User: A loop tyrosine sits amid the helices of this site on a DUF6891 domain-containing protein from Gemmataceae. How does an 84-residue minibinder engage it?

Target: MDKEAVAVESVRQFVWSGFYDADGIVEMIDEAVLSPGELDHGWLRARIEEEFRKKRADELAWPAITDCDRLDQVFELLEQQGILALQNAGYTQDNGLDDVTQFYHEAGGEQSGIGGYCFYHGQDLERVMENGDLHLTYGDIRGDDEKGIEIGRRIKRALETAGFTVVWDEAIKTRLLVKGIKWQRRLSE

Starting binder: GLEEAMNELLELGKKDEDAGTEALLKLIDKALTEEEFYEIIDAVRELIETAIADPELTFSFAEQLFNLLIYSLHVFKKRGLRNN

Predicted structure:
């Protein structure tokens, strides 16, 4: 394997994720590339532009309402129910939990009306793009296990109402698994 | 030191890629100064090159390290040091 192959795969993942525009990807990867001798910036920009062209062409065949659109709608509905719902939060679960804590604090903490949380992180995103299976981390905002199970039930119900298949044994230590997502996420605006 | 920590992370990643990635992120998060952060980032760049060359490591692990590098730089530029 070589550095060019690793970089190209990262570009593909960022582009198809639907979370980053071209300038954002350039900015993130330019900061990761140390010197002109490692990766040529012009070559990298060309790879990003080419990948976006491929994605935009593919989008012409996508459904008007994609699985990612329905997932967005579920996350919005959860927010309306007092569940802090974050997509692509952190890179690992501990990072994502830190993001939940930060957003909860910024929302006013105990004054916010938030009683629970739900998120997937960057590694979860990479996996769902690869295999269609998305794990969701959830819980009571104060860490109560019984309340956390109820939060999990609410999330499962919302997902199933939106047409998703959810696998979960209703145990607090088991994450929700959303099966068979076709990852087709349009970059907004 | 830092070189020894990177070698331990690489050996951990051979056994459990997610554990290796998590340990590396925790090391990055311990940086107390901008200078210390970039010293660790430079070590991560070297670690990625080592991982790319190591036949016992997978393309997936090398890619996770690269994505973690990108993530860490992005977060630092947006929010500064995690522990400040």
């Amino acid at each position: 394997m070589d550095k060019e192959a690793v970089a190209v795969e990262s570009v593909r993942q960022f582009v198809w994720s639907g979370f980053y525009d071209a300038d954002g990807i350039v900015e993130m990867i330019d900061e990761a590339v140390l010197s002109p001798g490692e990766l040529d910036h012009g070559w990298l920009r060309a790879r990003i532009e080419e990948e976006f062209r491929k994605k935009r062409a593919d989008e012409l065949a996508w459904p008007a309402i994609t699985d990612c659109d329905r997932l967005d709608q579920v996350f919005e509905l959860l927010e309306q129910q007092g569940i802090l719902a974050l997509q692509n939060a952190g890179y690992t679960q501990d990072n994502g939990l830190d993001d939940v804590t930060q957003f909860y604090h910024e929302a006013g903490g105990e004054q916010s009306g938030i009683g629970g949380y739900c998120f997937y992180h960057g590694q979860d995103l990479e996996r769902v793009m690869e295999n269609g299976d998305l794990h969701l981390t959830y819980g009571d905002i104060r860490g109560d296990d019984e309340k956390g199970i109820e939060i999990g039930r609410r999330i499962k119900r919302a997902l199933e109402t939106a047409g998703f298949t959810v696998v979960w044994d209703e145990a607090i230590k088991t994450r929700l698994l959303v099966k068979g997502i076709k990852w087709q996420r349009r970059l907004s605006e | 030191g830092l070189e020894e920590a990177m070698n331990e992370l690489l050996e951990l990643g051979k056994k459990d890629e997610d554990a290796g990635t998590e340990a590396l992120l925790k090391l990055i998060d311990k940086a107390l100064t901008e200078e210390e952060f970039y010293e660790i980032i430079d070590a991560v760049r070297e670690l990625i090159e080592t991982a790319i060359a190591d036949p016992e490591l997978t393309f997936s692990f090398a890619e996770q390290l690269f994505n973690l590098l990108i993530y860490s730089l992005h977060v630092f530029k947006k929010r500064g040091l995690r522990n400040n």

Model: All structures and binding effects here are computed, not measured. Binder helix 4 lies against the tyrosine, target Y91, and the target's first helices, flanked by binder helices 2 and 3. Below, substituted residues are the binder's and their contact partners the target's.

User: Binder E63 hydrogen-bonds to target Q13 but lies against E9. Does E63->V leave predicted affinity intact?

Model: Predicted affinity actually rises sharply. Valine rests against V6 and E9, and removing charge repulsion while adding nonpolar contact probably outweighs the lost hydrogen bond. This candidate becomes the running best.

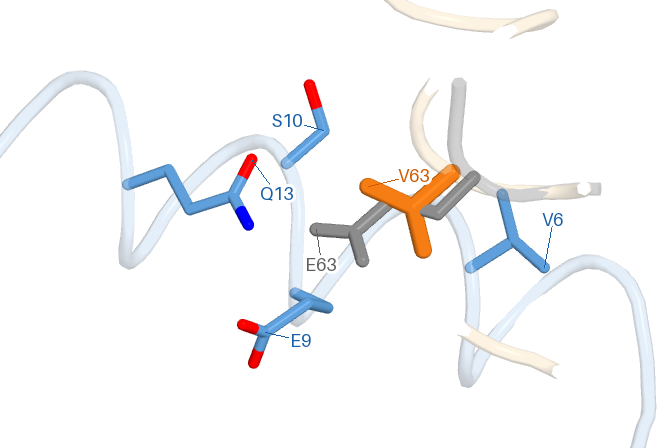
E63->V, with the old side chain gray, the new orange, and target V6, E9, S10 and Q13 blue. In every panel, a dashed line is a polar contact in that particular model; some don't hold up in repeat predictions, and the text doesn't count them.

User: L69 touches A32, and K77 forms a salt bridge with E31. Would predicted binding with L69->I/K77->Y be weaker than that of the running best, or stronger?

Model: Much weaker, according to the prediction. Isoleucine still touches A32, but tyrosine only grazes E31, and binder R82 loses its bridge to D98. Lost charge pairing may be responsible, though neither substitution is isolated.

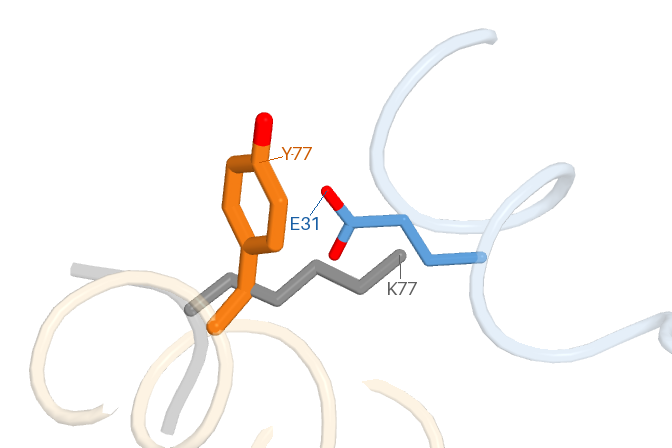
K77->Y beside target E31.

User: E22 hydrogen-bonds to T92 near D94, while L73 covers E31 and A32. Is E22->N/L73->F expected to harm binding?

Model: Yes, harm is predicted. Asparagine gives up T92 and merely brushes Q123, while phenylalanine keeps leucine's partners. Binder Y71 also leaves N95. Either substitution could be at fault.

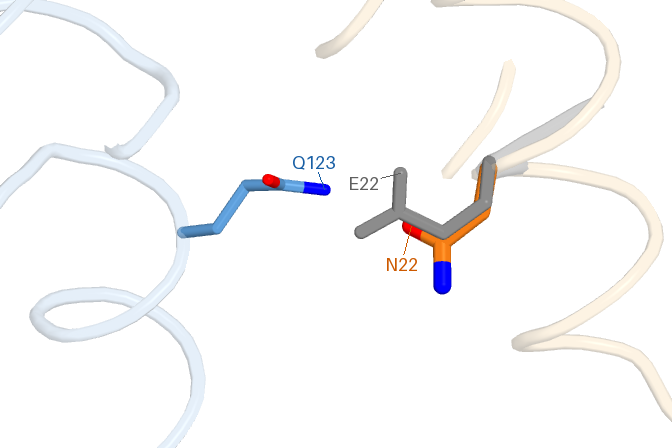
E22->N near target Q123, with the old binder laid onto the new pose.

User: Loop residue T58 grazes M1, and V63 meets V6 and E9. Which way does T58->L/V63->Y shift modelled affinity?

Model: Steeply downward, in the prediction. Leucine stays marginal. Tyrosine reaches S10 and E126 but leaves V6, and binder N67 loses hydrogen bonds to S10 and Q13, suggesting that the ring crowds this polar network.

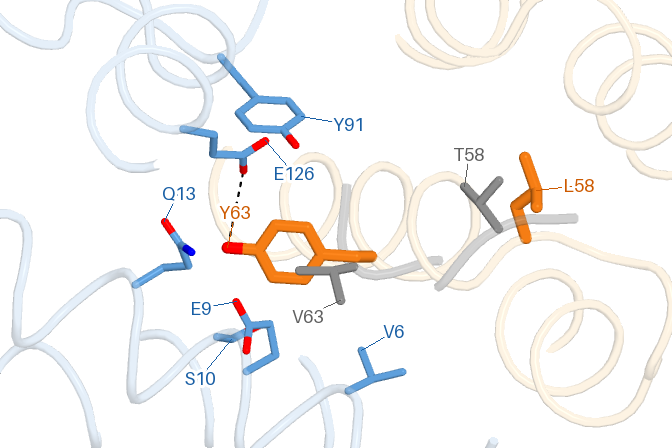
T58->L/V63->Y with target V6, E9, S10, Q13 and E126.

User: D29 on helix 2 has no steady partner, and loop residue L57 hardly reaches M1. Is D29->K/L57->V expected to increase affinity?

Model: Yes, an increase is expected. Lysine pairs with D98 in place of binder R82, while valine and binder A62 settle against M1. Both charge matching and packing may contribute. This becomes the running best.

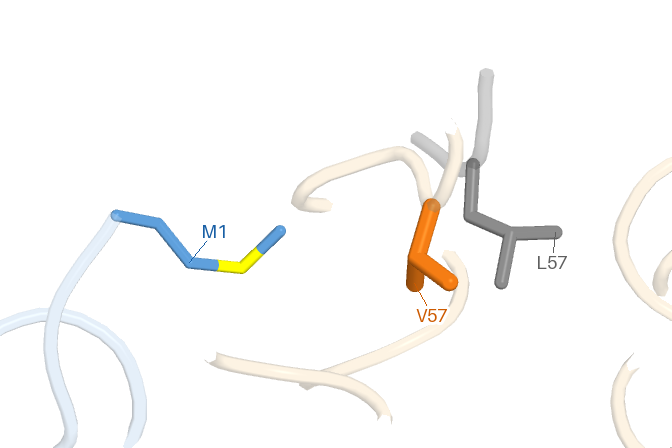
L57->V beside target M1.

User: K26 skims D94, and F59 lies across M1, A5, V6 and E9. Does computed affinity survive K26->R/F59->M?

Model: Yes, predicted affinity is about the same. Arginine forms a salt bridge with D94, while methionine keeps all but E9. The effects may cancel or both be small; neither substitution is carried forward.

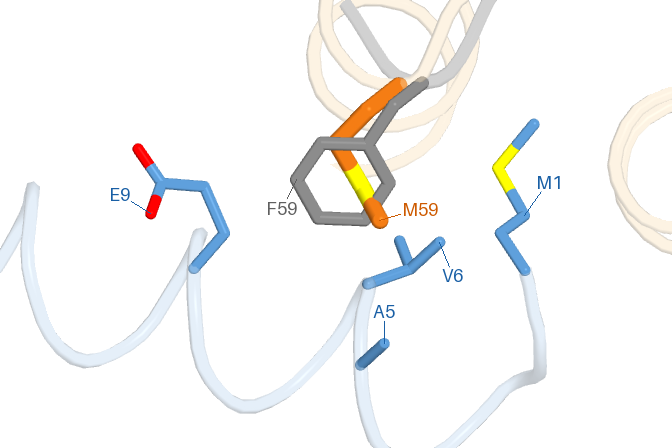
F59->M with target M1, A5, V6 and E9.

User: D18 makes a salt bridge with R127. Would D18->R make predicted binding weaker or stronger?

Model: Probably neither; the predictions are roughly equal. Arginine now sits near the positive R127 and R175, so the contacts don't explain this tolerance.

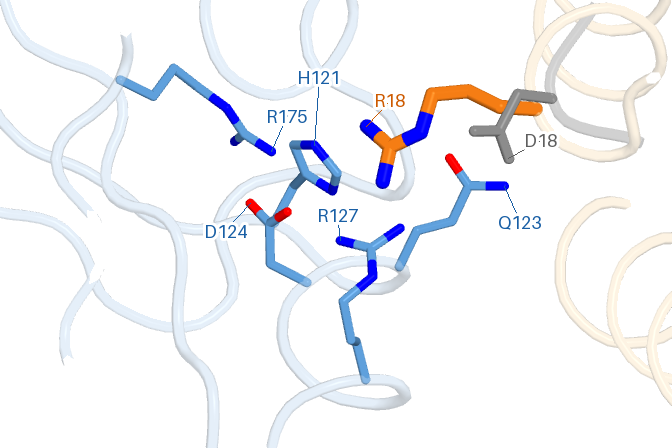
D18->R near target D124, R127 and R175.

User: Q64 hydrogen-bonds to Q123, and R79 pairs with D99. Is Q64->R/R79->N likely to be harmful?

Model: No, it is predicted to be neutral. Arginine keeps Q123 and adds a backbone hydrogen bond with Y91, but approaches the like-charged R127. Asparagine finds no steady partner. Gains and losses may balance.

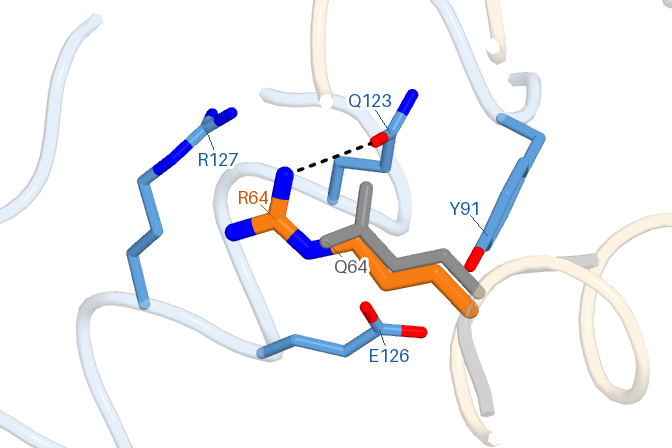
Q64->R among target Y91, Q123, E126 and R127.

User: A51 on helix 3 scarcely meets M1, and L73 rests on E31 and A32. Predict how A51->L/L73->R shifts affinity.

Model: Downward; a large drop is expected. Leucine gains no partner, while arginine keeps both and hydrogen-bonds to E31's backbone. Elsewhere, binder T21 loses Q123 and binder I52 loses V6, so the added bulk may disturb the fit.

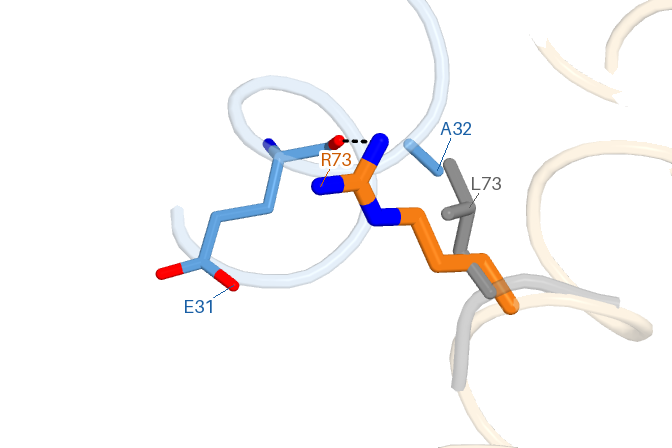
L73->R against target E31 and A32.

User: E22 bonds to T92 but sits near the acidic D94. Is E22->T expected to raise affinity?

Model: No change is expected. Threonine only brushes both, so relief from repulsion may offset the lost hydrogen bond.

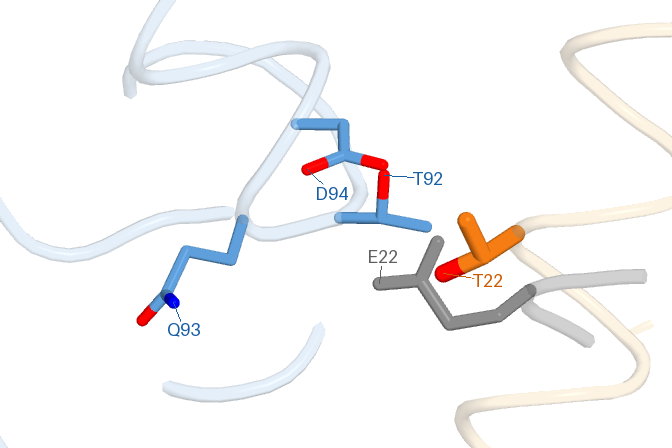
E22->T beside target T92, Q93 and D94.

User: Does E22->S, replacing that same partner of T92, leave predicted affinity intact?

Model: Yes, modelled affinity holds. Serine retains just a faint contact with D94, again suggesting that the T92 bond is dispensable.

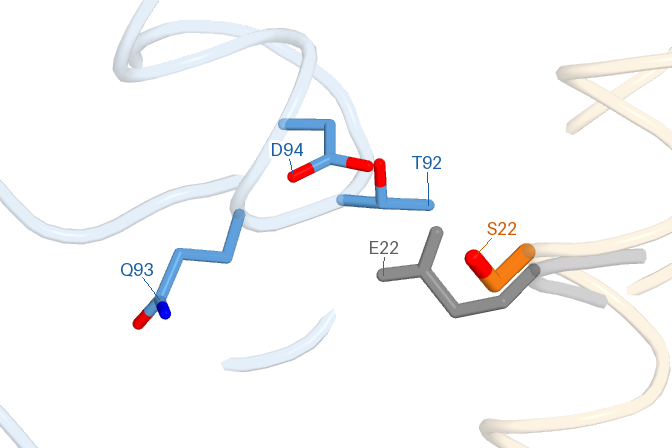
E22->S beside target T92, Q93 and D94.

User: R45 on helix 3 hydrogen-bonds to the backbone of E31 and A32 and touches L34; Q64 bonds to Q123. Would R45->F/Q64->Y weaken or strengthen modelled binding?

Model: Binding is predicted to weaken greatly. Phenylalanine touches only A32, tyrosine skims Y91 and E126, and binder N67 loses Y91. Phenylalanine cannot donate hydrogen bonds to the carbonyls at the target helix's end, a plausible cause, although the tyrosine may share the blame.

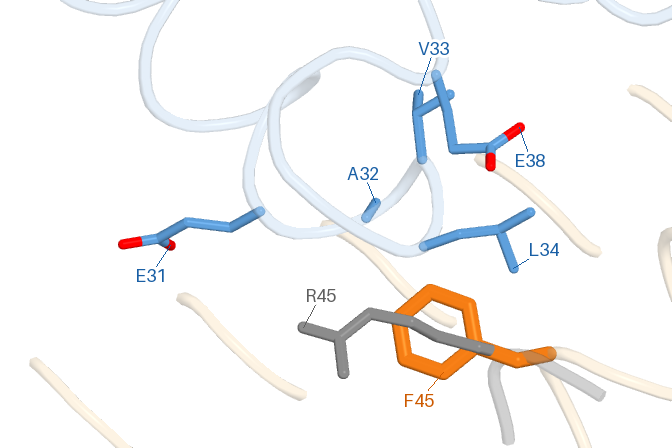
R45->F with target E31, A32, V33 and L34.

User: F59 spans M1, A5, V6 and E9, and Q64 has its Q123 bond. Is F59->L/Q64->M likely to hurt?

Model: No, the expected effect is neutral. Leucine retains M1 and V6, while methionine only grazes Y91, Q123 and E126. Binder F66 and I70 gain contact with I29, perhaps compensating.

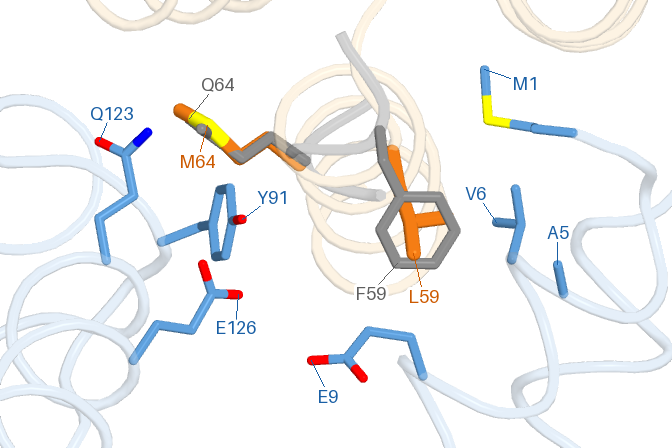
F59->L/Q64->M with target M1, V6, Y91 and Q123.

User: R79 bridges to D99. In which direction does R79->N alone move computed affinity?

Model: Neither; predicted affinity is essentially unchanged. Asparagine makes no lasting contact, so this salt bridge apparently adds little, as is common when water competes for the charges.

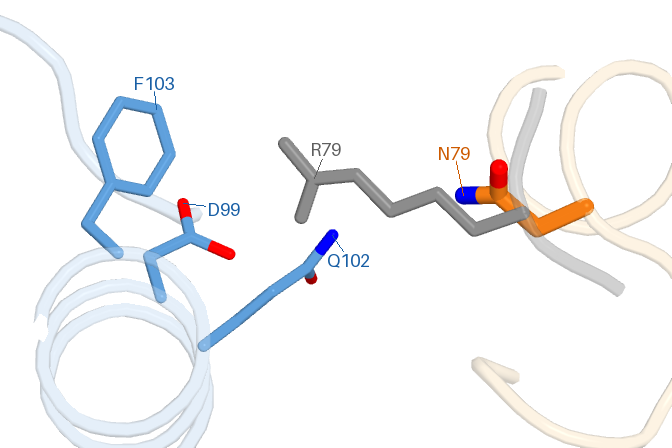
R79->N near target D99, Q102 and F103.

User: I52 nestles against M1, D2, K3 and V6, and L73 against E31 and A32. Is I52->V/L73->I expected to increase affinity?

Model: No, little change is expected. Valine keeps M1 and K3, and isoleucine keeps both partners. These similar aliphatic side chains seem to preserve enough packing.

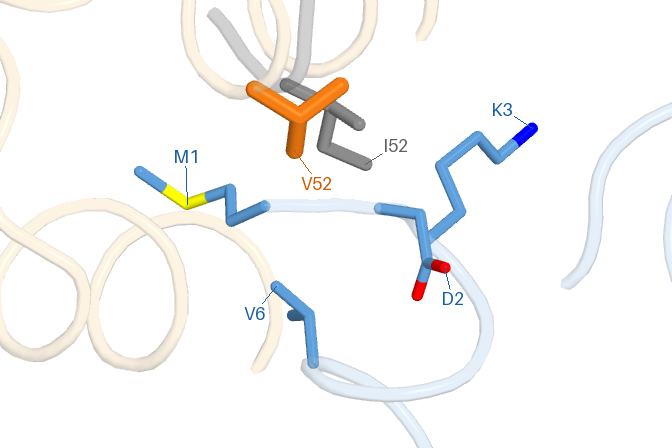
I52->V with target M1, D2, K3 and V6.

User: A51 only brushes M1. Does A51->L alone leave modelled affinity intact?

Model: No, predicted affinity drops. Leucine still hardly reaches M1, and binder T21 again loses its Q123 hydrogen bond, hinting at an indirect shift in fit. This substitution may explain part of the loss with A51->L/L73->R.

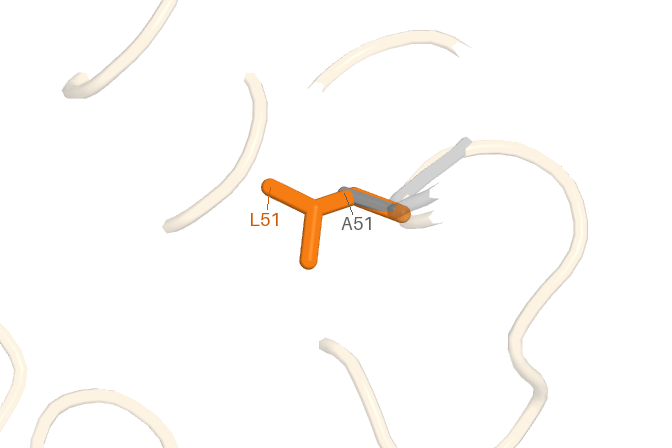
A51->L, with no target residue close enough to draw.

User: K26 lightly touches D94, and I52 contacts M1, D2, K3 and V6. Would predicted binding be weaker or stronger with K26->Q/I52->V?

Model: About equal, by prediction. Glutamine hydrogen-bonds to D94 and valine lets go of V6, both probably minor changes.

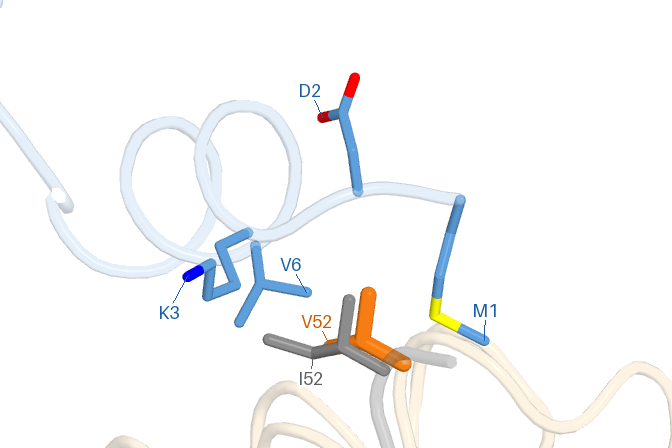
I52->V beside target M1, D2, K3 and V6.

User: L25 leans on T92 and N95, and R79 pairs with D99. Is L25->S/R79->Y likely to be harmful?

Model: No, a benefit is predicted, and this becomes the running best. Serine makes only glancing contacts, while tyrosine lies against Q102. Binder K29 gains a bridge to D94, and binder Q64 meets Y91. The smaller serine may let helix 2 settle while the ring adds surface, but their contributions aren't separated.

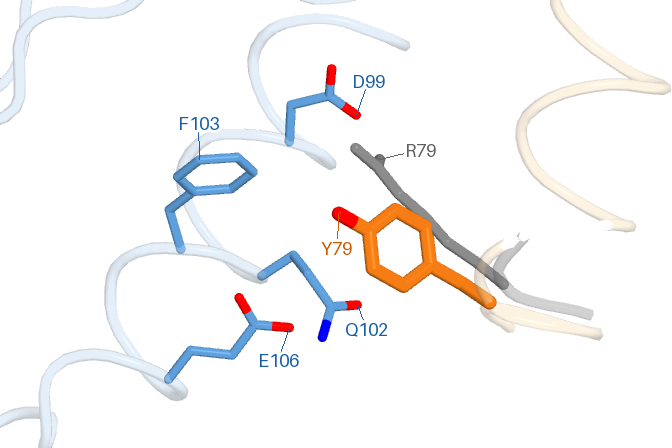
R79->Y with target D99, Q102, F103 and E106.

User: Which candidate ranks highest overall?

Model: The one carrying L25->S/D29->K/L57->V/E63->V/R79->Y, which is predicted to bind far better than the start, with a confidently modelled interface.

Its sequence: GLEEAMNELLELGKKDEDAGTEALSKLIKKALTEEEFYEIIDAVRELIETAIADPEVTFSFAVQLFNLLIYSLHVFKKYGLRNN

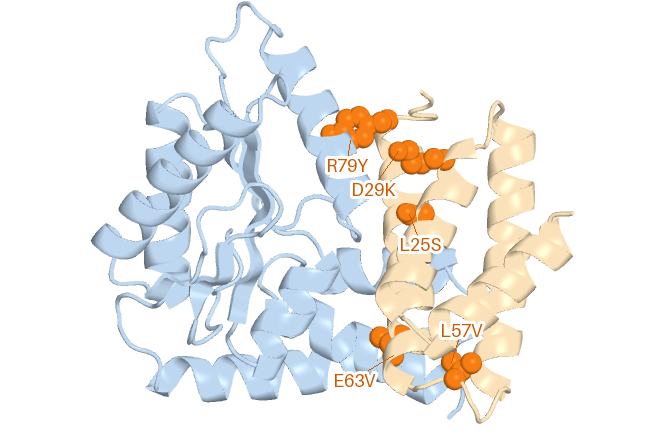
The final complex, target pale blue and binder pale orange, with side chains that differ from the start as orange spheres.

User: What does this target want from a binder?

Model: The predictions favor a largely nonpolar face on helix 4. Binder F59 and a compact V63 cover target V6 and E9, helped by I52 on helix 3. Binder F66 and I70 meet target I29 and A32, binder L68 and Y71 meet Y91, and binder N67 bonds to S10, Q13 and E126, though these positions are never varied.

Around that core, they favor keeping arginine at 45 for the target backbone, lysine at 29 facing the acidic D94 and D98 together with valine at 57, and serine at 25 together with tyrosine at 79. Positions 18 and 26 seem permissive, 22 accepts serine or threonine, and 52 and 59 accept somewhat smaller hydrophobic residues.

They disfavor glutamate at 63 and leucine at 51. On the less certain evidence of paired substitutions, they also argue against aromatic rings at 45, 63 and 77, and phenylalanine or arginine at 73.